The target is glutathione S-transferase rho from Ovalentaria.

Target sequence: MAKDMTLWWGSGSLPCWRVMIALEEKKLQGYNQKLLSFEKGEHKSKEVMDVNPRGQVPAFKCGDKIINESYGACFFLECEYKSQGTKLIPENSSEKALVLQRTFEGNTLHQKMVDVFMYNRRVPENERHESAFKRLKETLTGEVQMWEGYLQKVRE

Starting minibinder sequence: DDDDDELLKILARLEKLLVEAKEPKNYMLAIIIKSELVFLAAQIFGPPQAKKFIKIVDKLEKKYKKRR

This is the structural model for those sequences.
Amino acid sequence: MAKDMTLWWGSGSLPCWRVMIALEEKKLQGYNQKLLSFEKGEHKSKEVMDVNPRGQVPAFKCGDKIINESYGACFFLECEYKSQGTKLIPENSSEKALVLQRTFEGNTLHQKMVDVFMYNRRVPENERHESAFKRLKETLTGEVQMWEGYLQKVRE
Amino acid sequence: DDDDDELLKILARLEKLLVEAKEPKNYMLAIIIKSELVFLAAQIFGPPQAKKFIKIVDKLEKKYKKRR
Repeated sequence: MAKDMTLWWGSGSLPCWRVMIALEEKKLQGYNQKLLSFEKGEHKSKEVMDVNPRGQVPAFKCGDKIINESYGACFFLECEYKSQGTKLIPENSSEKALVLQRTFEGNTLHQKMVDVFMYNRRVPENERHESAFKRLKETLTGEVQMWEGYLQKVRE
Repeated sequence: DDDDDELLKILARLEKLLVEAKEPKNYMLAIIIKSELVFLAAQIFGPPQAKKFIKIVDKLEKKYKKRR
């Protein structure tokens, strides 16, 4: 069991969900879970800053290893628990490299989602333009279309 | 709703992609798509009002809260 693991996480956080899904797929239980309040600023607490100087969650620790990038934690879990639970990443080197490429591209997808979601929070009302918001949505739609092309062969 | 029609279409496309991403040796791809599905649903419906996909995440987060 995963007694030497700690996950600092916050409710509603997509990157935290990535690690939590990986832990579930690997059938890992018994690790330390530290739920933080974003509203109270606990992600900027000394406890978090000591493991992640960016003051962000997820923060993931296993033994002496600290892995704060969510996809990096997923990769760590796959490497350490290859024979347990669902296989996340193929063993073949070429297929592994392609999955890693898609993983980095997942950050691009997420950024385009955030750009749409945060538009009204980032842009003062008097500087907002319907055409600018439409362009952000079109950019996200194009990214989704890229992913449709990426995954077509996986089904075949 | 007119304002969210495009986002609702994107949500439906991501749901289809999630089905396509669930290959046994490629579940990382499913993690990528699933997390973005939940994020998009939270934007469209708001965190407390998100329906289908918030239930999935709520069940997951509730399990982890109980394990503390």

All structures and binding outcomes described here are computed predictions, not measurements.

Step 1 makes the binder edits L7->N and L29->D, and predicted affinity drops far below that of the starting design, which remains the baseline. Binder L7 originally rests against target K137, and binder L29 against target R102, L151 and V154. The variant has no reliable bound pose. Polar side chains probably substitute poorly for this nonpolar packing, although either edit could be responsible.

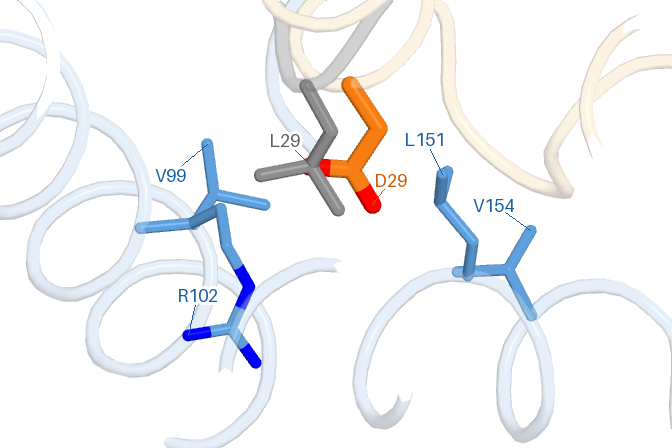
L29->D beside target V99, R102, L151 and V154, with the old side chain gray, the new one orange and target residues blue. Dashes in these pictures mark polar contacts in a single prediction; some don't hold up in repeat predictions, and the text doesn't count them.

For the step 2 variant, I31->L with E61->D, predicted affinity stays about level. Binder L31 keeps target I21, A22 and L88 and trades R18 for C74. The shorter binder D61 gives up the glutamate's hydrogen bonds to target S11, W17 and the G12 backbone, which suggests that these bonds are dispensable here. Neither edit is kept.

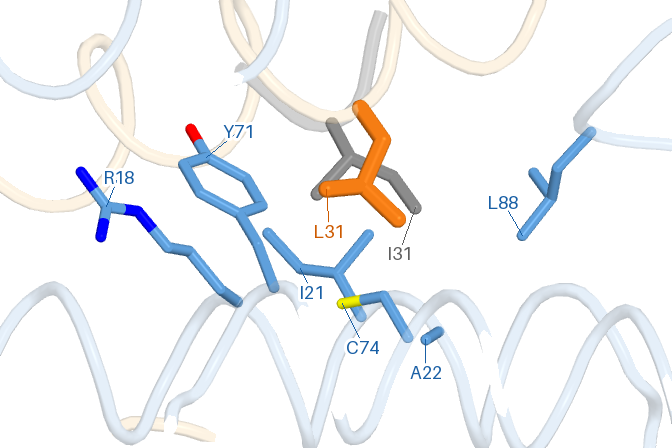
I31->L among target R18, I21, A22, Y71, C74 and L88.

In step 3, the modeled complex suggests that L7->M with Q43->F loosens binding. Binder residue 7 moves from target K137 to F117, while binder residue 43 leaves F117 for target G12 and W17 and forms a backbone hydrogen bond to R121. The salt bridge from binder E36 to target R18 disappears. The rearrangement may cost more than the new contacts return, and the baseline stands.

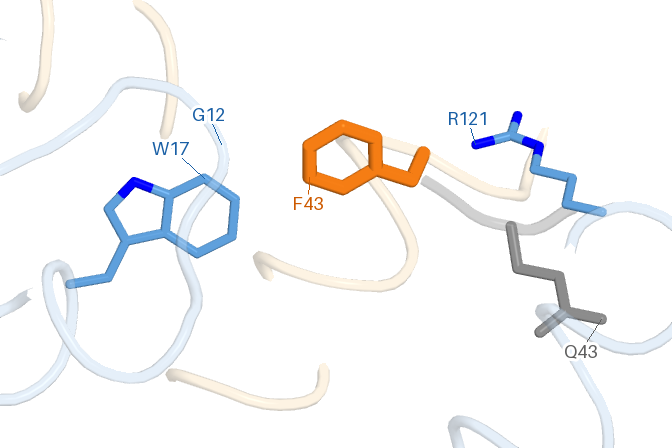
Q43->F near target G12, W17 and R121, with the old binder laid onto the new pose.

Step 4, L14->Y with Q43->A, gives a much worse predicted binder and is discarded. In the baseline, binder L14 only grazes target M113 and V144, and binder Q43 lies against target F117. The variant cannot be placed with confidence, so crowding by the tyrosine and lost packing at the alanine are only possible explanations.

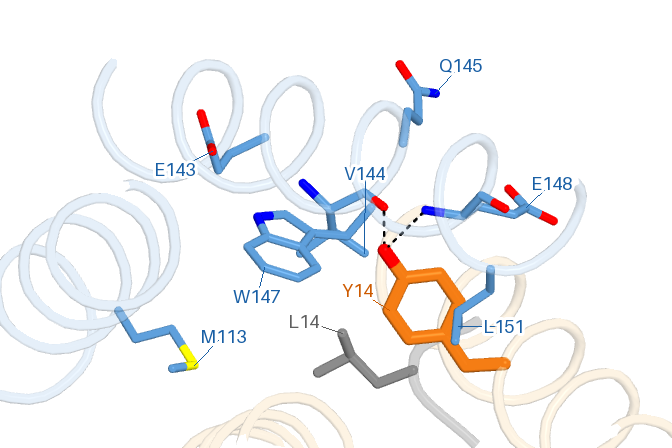
L14->Y with surrounding target residues, including M113, V144, W147 and E148.

The step 5 mutant carries V57->I and K65->R; predicted binding is roughly preserved. Binder I57 meets target W17 as the valine does. Binder R65 stays against target W9 and L35 and adds a hydrogen bond to S11, while binder F39 loses target V114 and F117. Both conservative edits appear tolerated, but neither is carried forward.

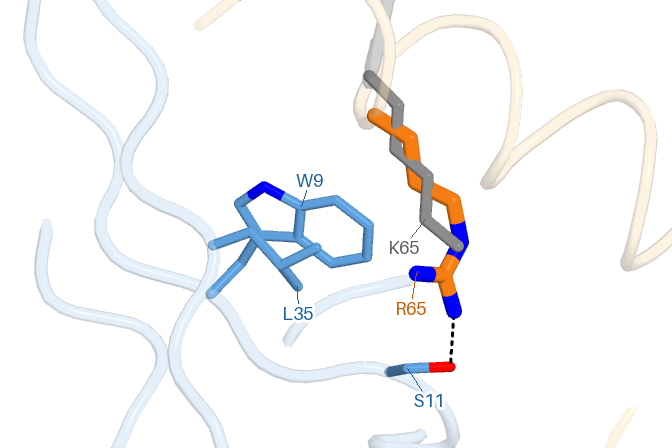
K65->R next to target W9, S11 and L35.

Step 6 tries V19->L and K25->Y, with predicted affinity greatly diminished versus the baseline. Binder V19 has no stable target contact, and binder K25, in a loop, only brushes target K87 through P90. No dependable pose emerges, and these sparse original contacts do not explain the loss. Both edits are dropped.

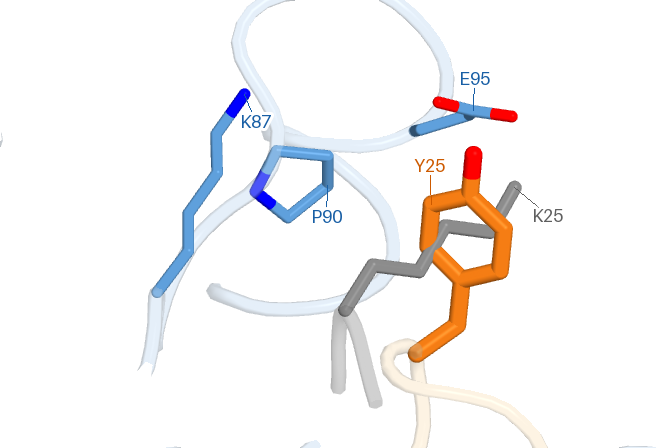
K25->Y near target K87, P90 and E95.

For the R13->N and R68->L variant of step 7, computed affinity falls sharply, leaving the baseline unchanged. Binder R13 lies against target V144 and forms a salt bridge with E148, whereas binder R68 hardly reaches the target. Asparagine has neither the length nor the charge of arginine, so position 13 is the likelier cause, but there is no trustworthy pose to confirm it.

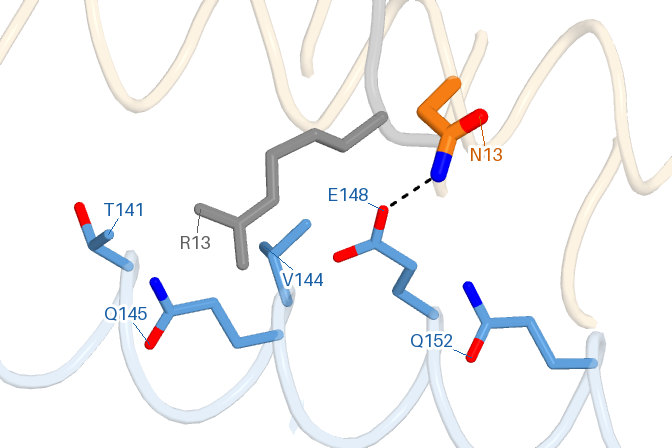
R13->N alongside target T141, V144, Q145, E148 and Q152.

Modeling in step 8 suggests that I32->F with L60->E greatly loosens binding, and the pair is set aside. Binder I32 sits among target Y71, T103 and W147, where a phenyl ring may not fit. Binder L60 touches target M20 and E24, so a glutamate there could face a like charge. Both readings are inferences, since the variant's placement is uncertain.

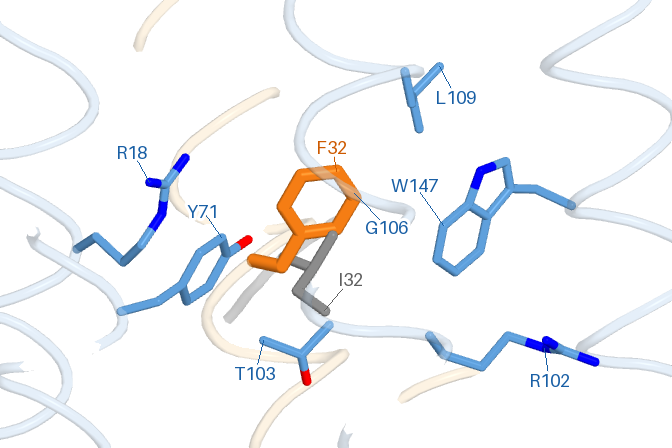
I32->F amid target residues including R18, Y71, T103 and W147.

Step 9, I33->F with R67->M, yields a worse predicted binder. Binder F33 keeps target W147 and also reaches L109 and L151, while binder residue 67 goes from marginal contact to no steady contact. Elsewhere, binder F39 loses target F117. The contacts do not clearly account for the decline, and the edits are not kept despite the ring's wider reach.

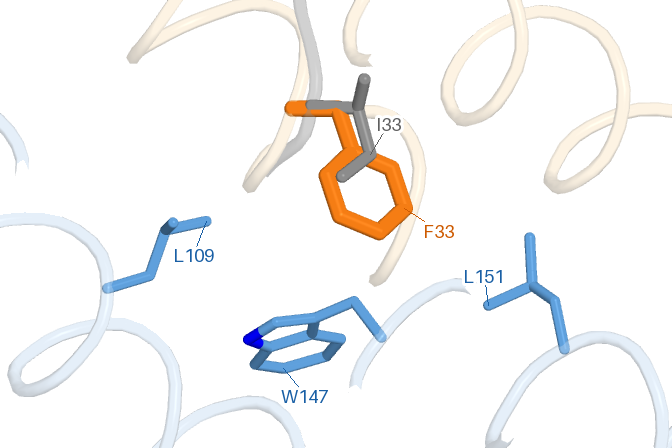
I33->F beside target L109, W147 and L151.

The step 10 mutant carries E23->Y and L29->E; predicted binding is greatly diminished. Binder residue 23 is peripheral in either form. Binder E29 keeps target R102 but loses L151 and V154, and the binder's first helix shifts its contacts, with L17 leaving target W147. As in step 1, a carboxylate seems ill suited to this partly nonpolar site, even beside an arginine. The baseline stands.

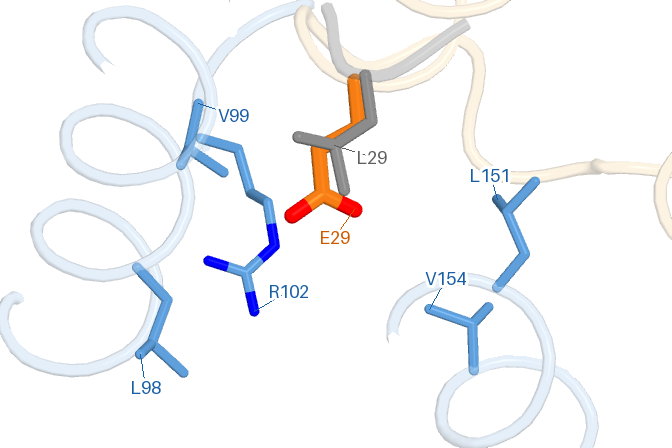
L29->E among target L98, V99, R102, L151 and V154.

Step 11 introduces E20->T and L40->Y, with predicted affinity improved over the baseline. Binder T20 settles against target L151 and R155, which the glutamate only skims. Binder Y40 keeps target M113 and extends to F117, plausibly because a broad ring suits that methionine and aromatic surface. Binder L14 and I44 also gain target M113 and F117, respectively. The edits' separate effects are unknown, and both enter the new baseline.

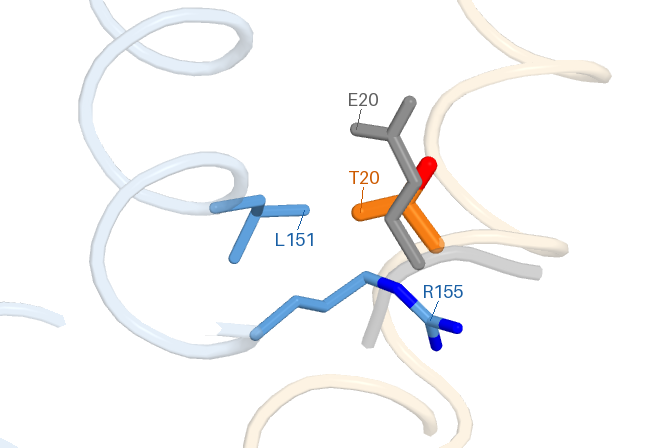
E20->T next to target L151 and R155.

For the step 12 variant, M28->V with I31->D, expected affinity falls steeply, and neither edit is kept. Binder M28 reaches into a pocket lined by target Y71, C74, I89 and V99, and binder I31 lies against target R18, I21 and A22. No convincing bound arrangement is found. Valine may be too short for the pocket, and aspartate may bury a charge against largely nonpolar neighbors.

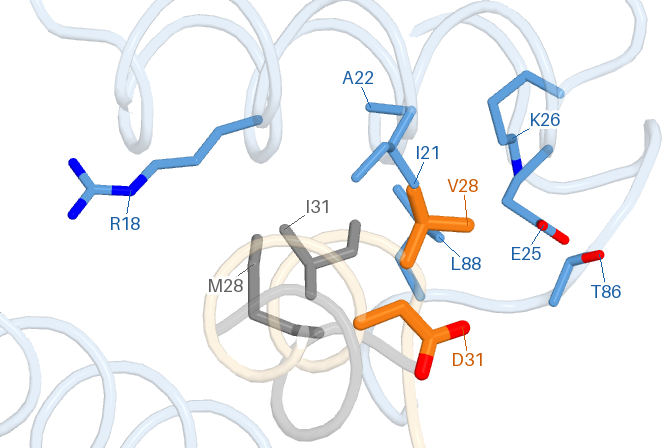
M28->V and I31->D near target R18, I21, A22 and L88, with the variant laid onto the earlier design's pose.

The modeled complex in step 13 suggests that L29->K with L60->A loosens binding severely. Binder K29 touches target W147 and L151 as well as R102, but brings a positive charge close to that arginine. Binder A60 no longer reaches target M20 or E24. Charge repulsion and lost packing could each contribute, and the step 11 design remains the baseline.

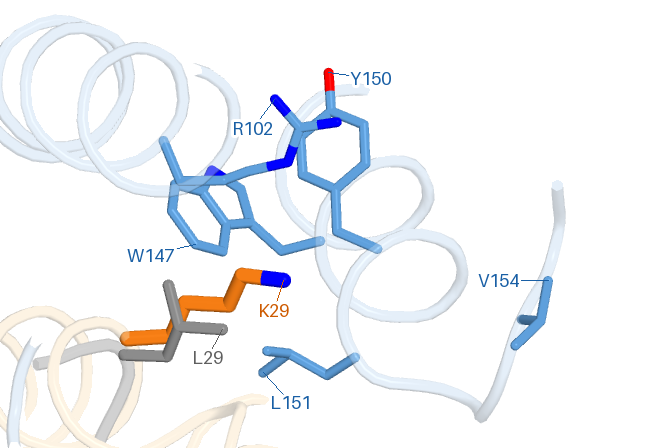
L29->K with target R102, W147, Y150, L151 and V154.

Step 14, Y27->R with M28->A, produces a far worse predicted binder and is discarded. Binder R27 stays against target T86 and L88 but loses E25 and the backbone hydrogen bonds to K87 and L88. Binder A28 keeps its backbone bond to target L88 yet vacates the methionine's pocket. Together with step 12, this points to a need for a long nonpolar side chain at position 28, though neither step isolates it.

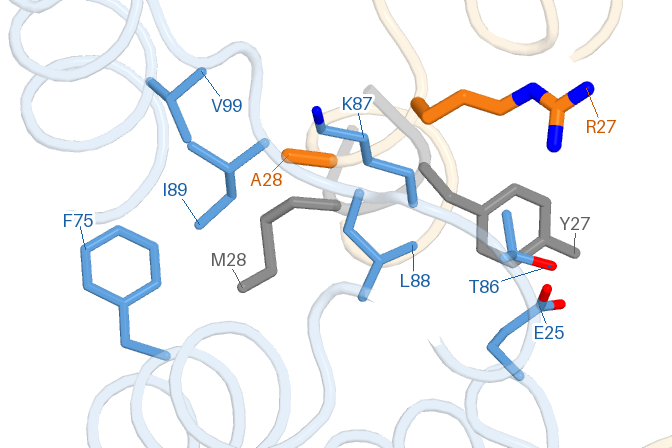
Y27->R and M28->A beside target residues including E25, T86, L88, I89 and V99.

The step 15 mutant carries I32->V and F39->R; predicted binding is enhanced. Binder V32 keeps target Y71 and W147 but releases T103. Binder R39 keeps target L14 and exchanges H110, M113 and V114 for W17, coming close to the like charge of target R121. These local changes do not obviously explain the gain. It may arise in the binder's first helix, where D3 now meets target F133, and binder L7 and I10 meet target F117. Both edits join the baseline.

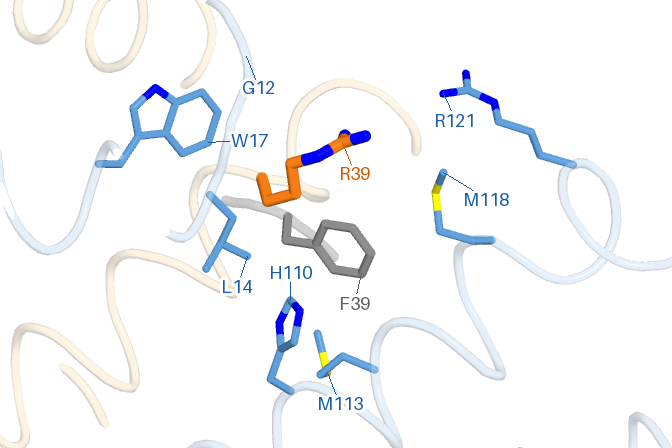
F39->R among target residues including L14, W17, H110, M113 and R121.

Step 16 makes P24->S and V38->L, with predicted affinity improved over the baseline. Binder residue 24 has no lasting target contact before or after. Binder L38 lies against target W17 as the valine does, perhaps covering the ring better. Binder M28 gains target Y71 and V99, and binder I31 gains target L88, although binder Y27 loses hydrogen bonds to target E25 and L88. Removing the proline might let this segment reseat. Both edits are carried forward.

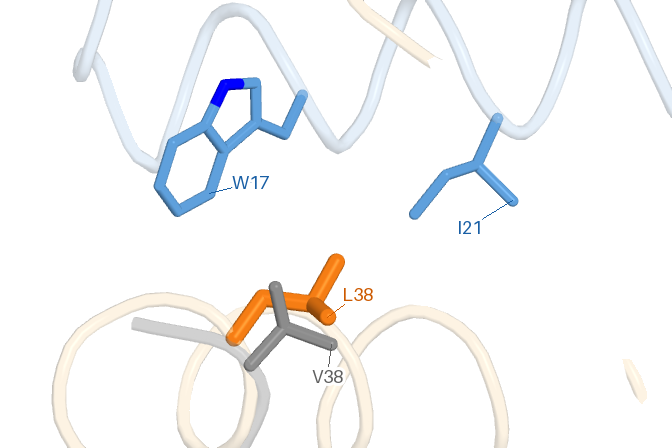
V38->L next to target W17 and I21.

For the L29->N and L38->Y variant of step 17, modeled affinity falls. Binder N29 keeps target R102 and W147 and adds a hydrogen bond to the V99 backbone, while binder Y38 stays on target W17. With contacts so similar, the cost may lie in stripping water from the more polar side chains. The baseline keeps both leucines.

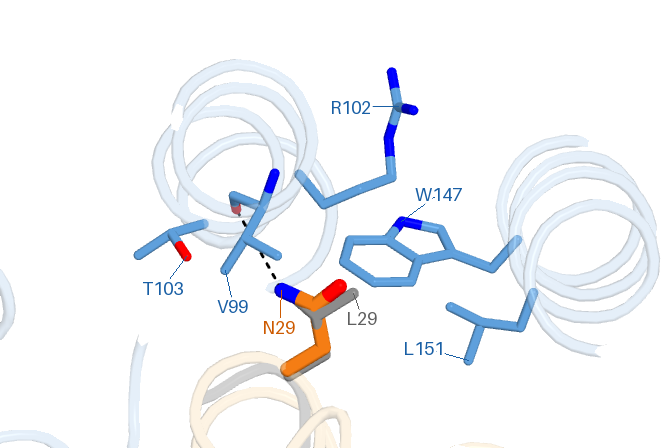
L29->N near target V99, R102, T103, W147 and L151.

In step 18, the modeled complex suggests that D3->E with I31->V leaves binding essentially unchanged. Binder E3 keeps target F133 but loses the salt bridge to K137. Binder V31 keeps target R18 and I21 but loses A22 and L88. As in step 2, position 31 appears to accept another aliphatic side chain. Neither edit is adopted.

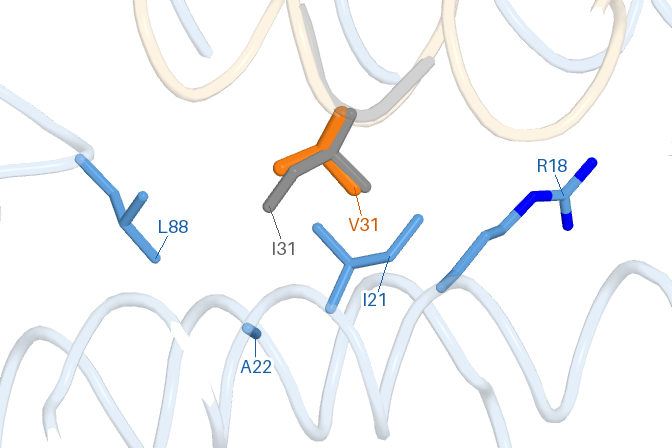
I31->V among target R18, I21, A22 and L88.

The best design overall is that of step 16, carrying E20->T, P24->S, I32->V, V38->L, F39->R and L40->Y. It is predicted to bind far better than the starting design, with a confidently modeled interface.

Final sequence: DDDDDELLKILARLEKLLVTAKESKNYMLAIVIKSELLRYAAQIFGPPQAKKFIKIVDKLEKKYKKRR

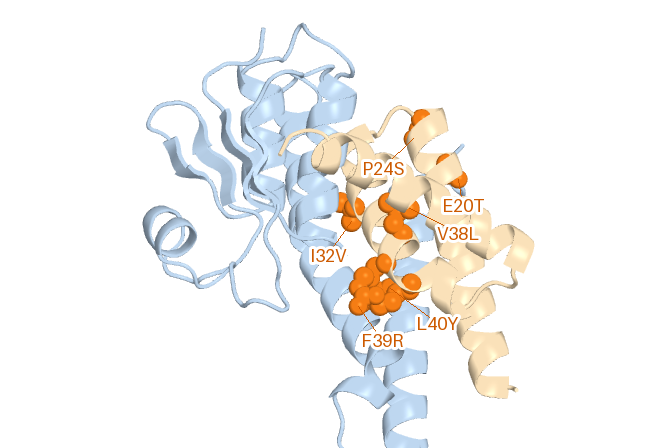
The whole final complex, with the target pale blue, the binder pale orange and side chains that differ from the start as orange spheres.

The predictions favor a largely nonpolar face centered on the binder's second helix, although paired edits make each positional preference an inference. They favor a long side chain such as M28 in the pocket of target Y71, C74, I89 and V99, and leucine at binder position 29 against target R102 and W147. Binder position 31 suits an aliphatic residue near target I21, and position 32 a compact one between target Y71 and W147. The best model also places binder L38 and R39 on target W17, and the aromatic binder Y40 on target M113 and F117.

Around this core, the predictions favor nonpolar packing from the binder's first helix onto target F117 and from binder L60 onto target M20. The best model retains salt bridges from binder R13 to target E148 and from binder E36 to target R18, while the polar contacts of binder D3 and E61 seem less important. On the binder, the predictions argue against polar or charged residues at position 29, acids at 31 or 60, shorter side chains at 28 or 60, and bulky rings at 14, 32 or 33.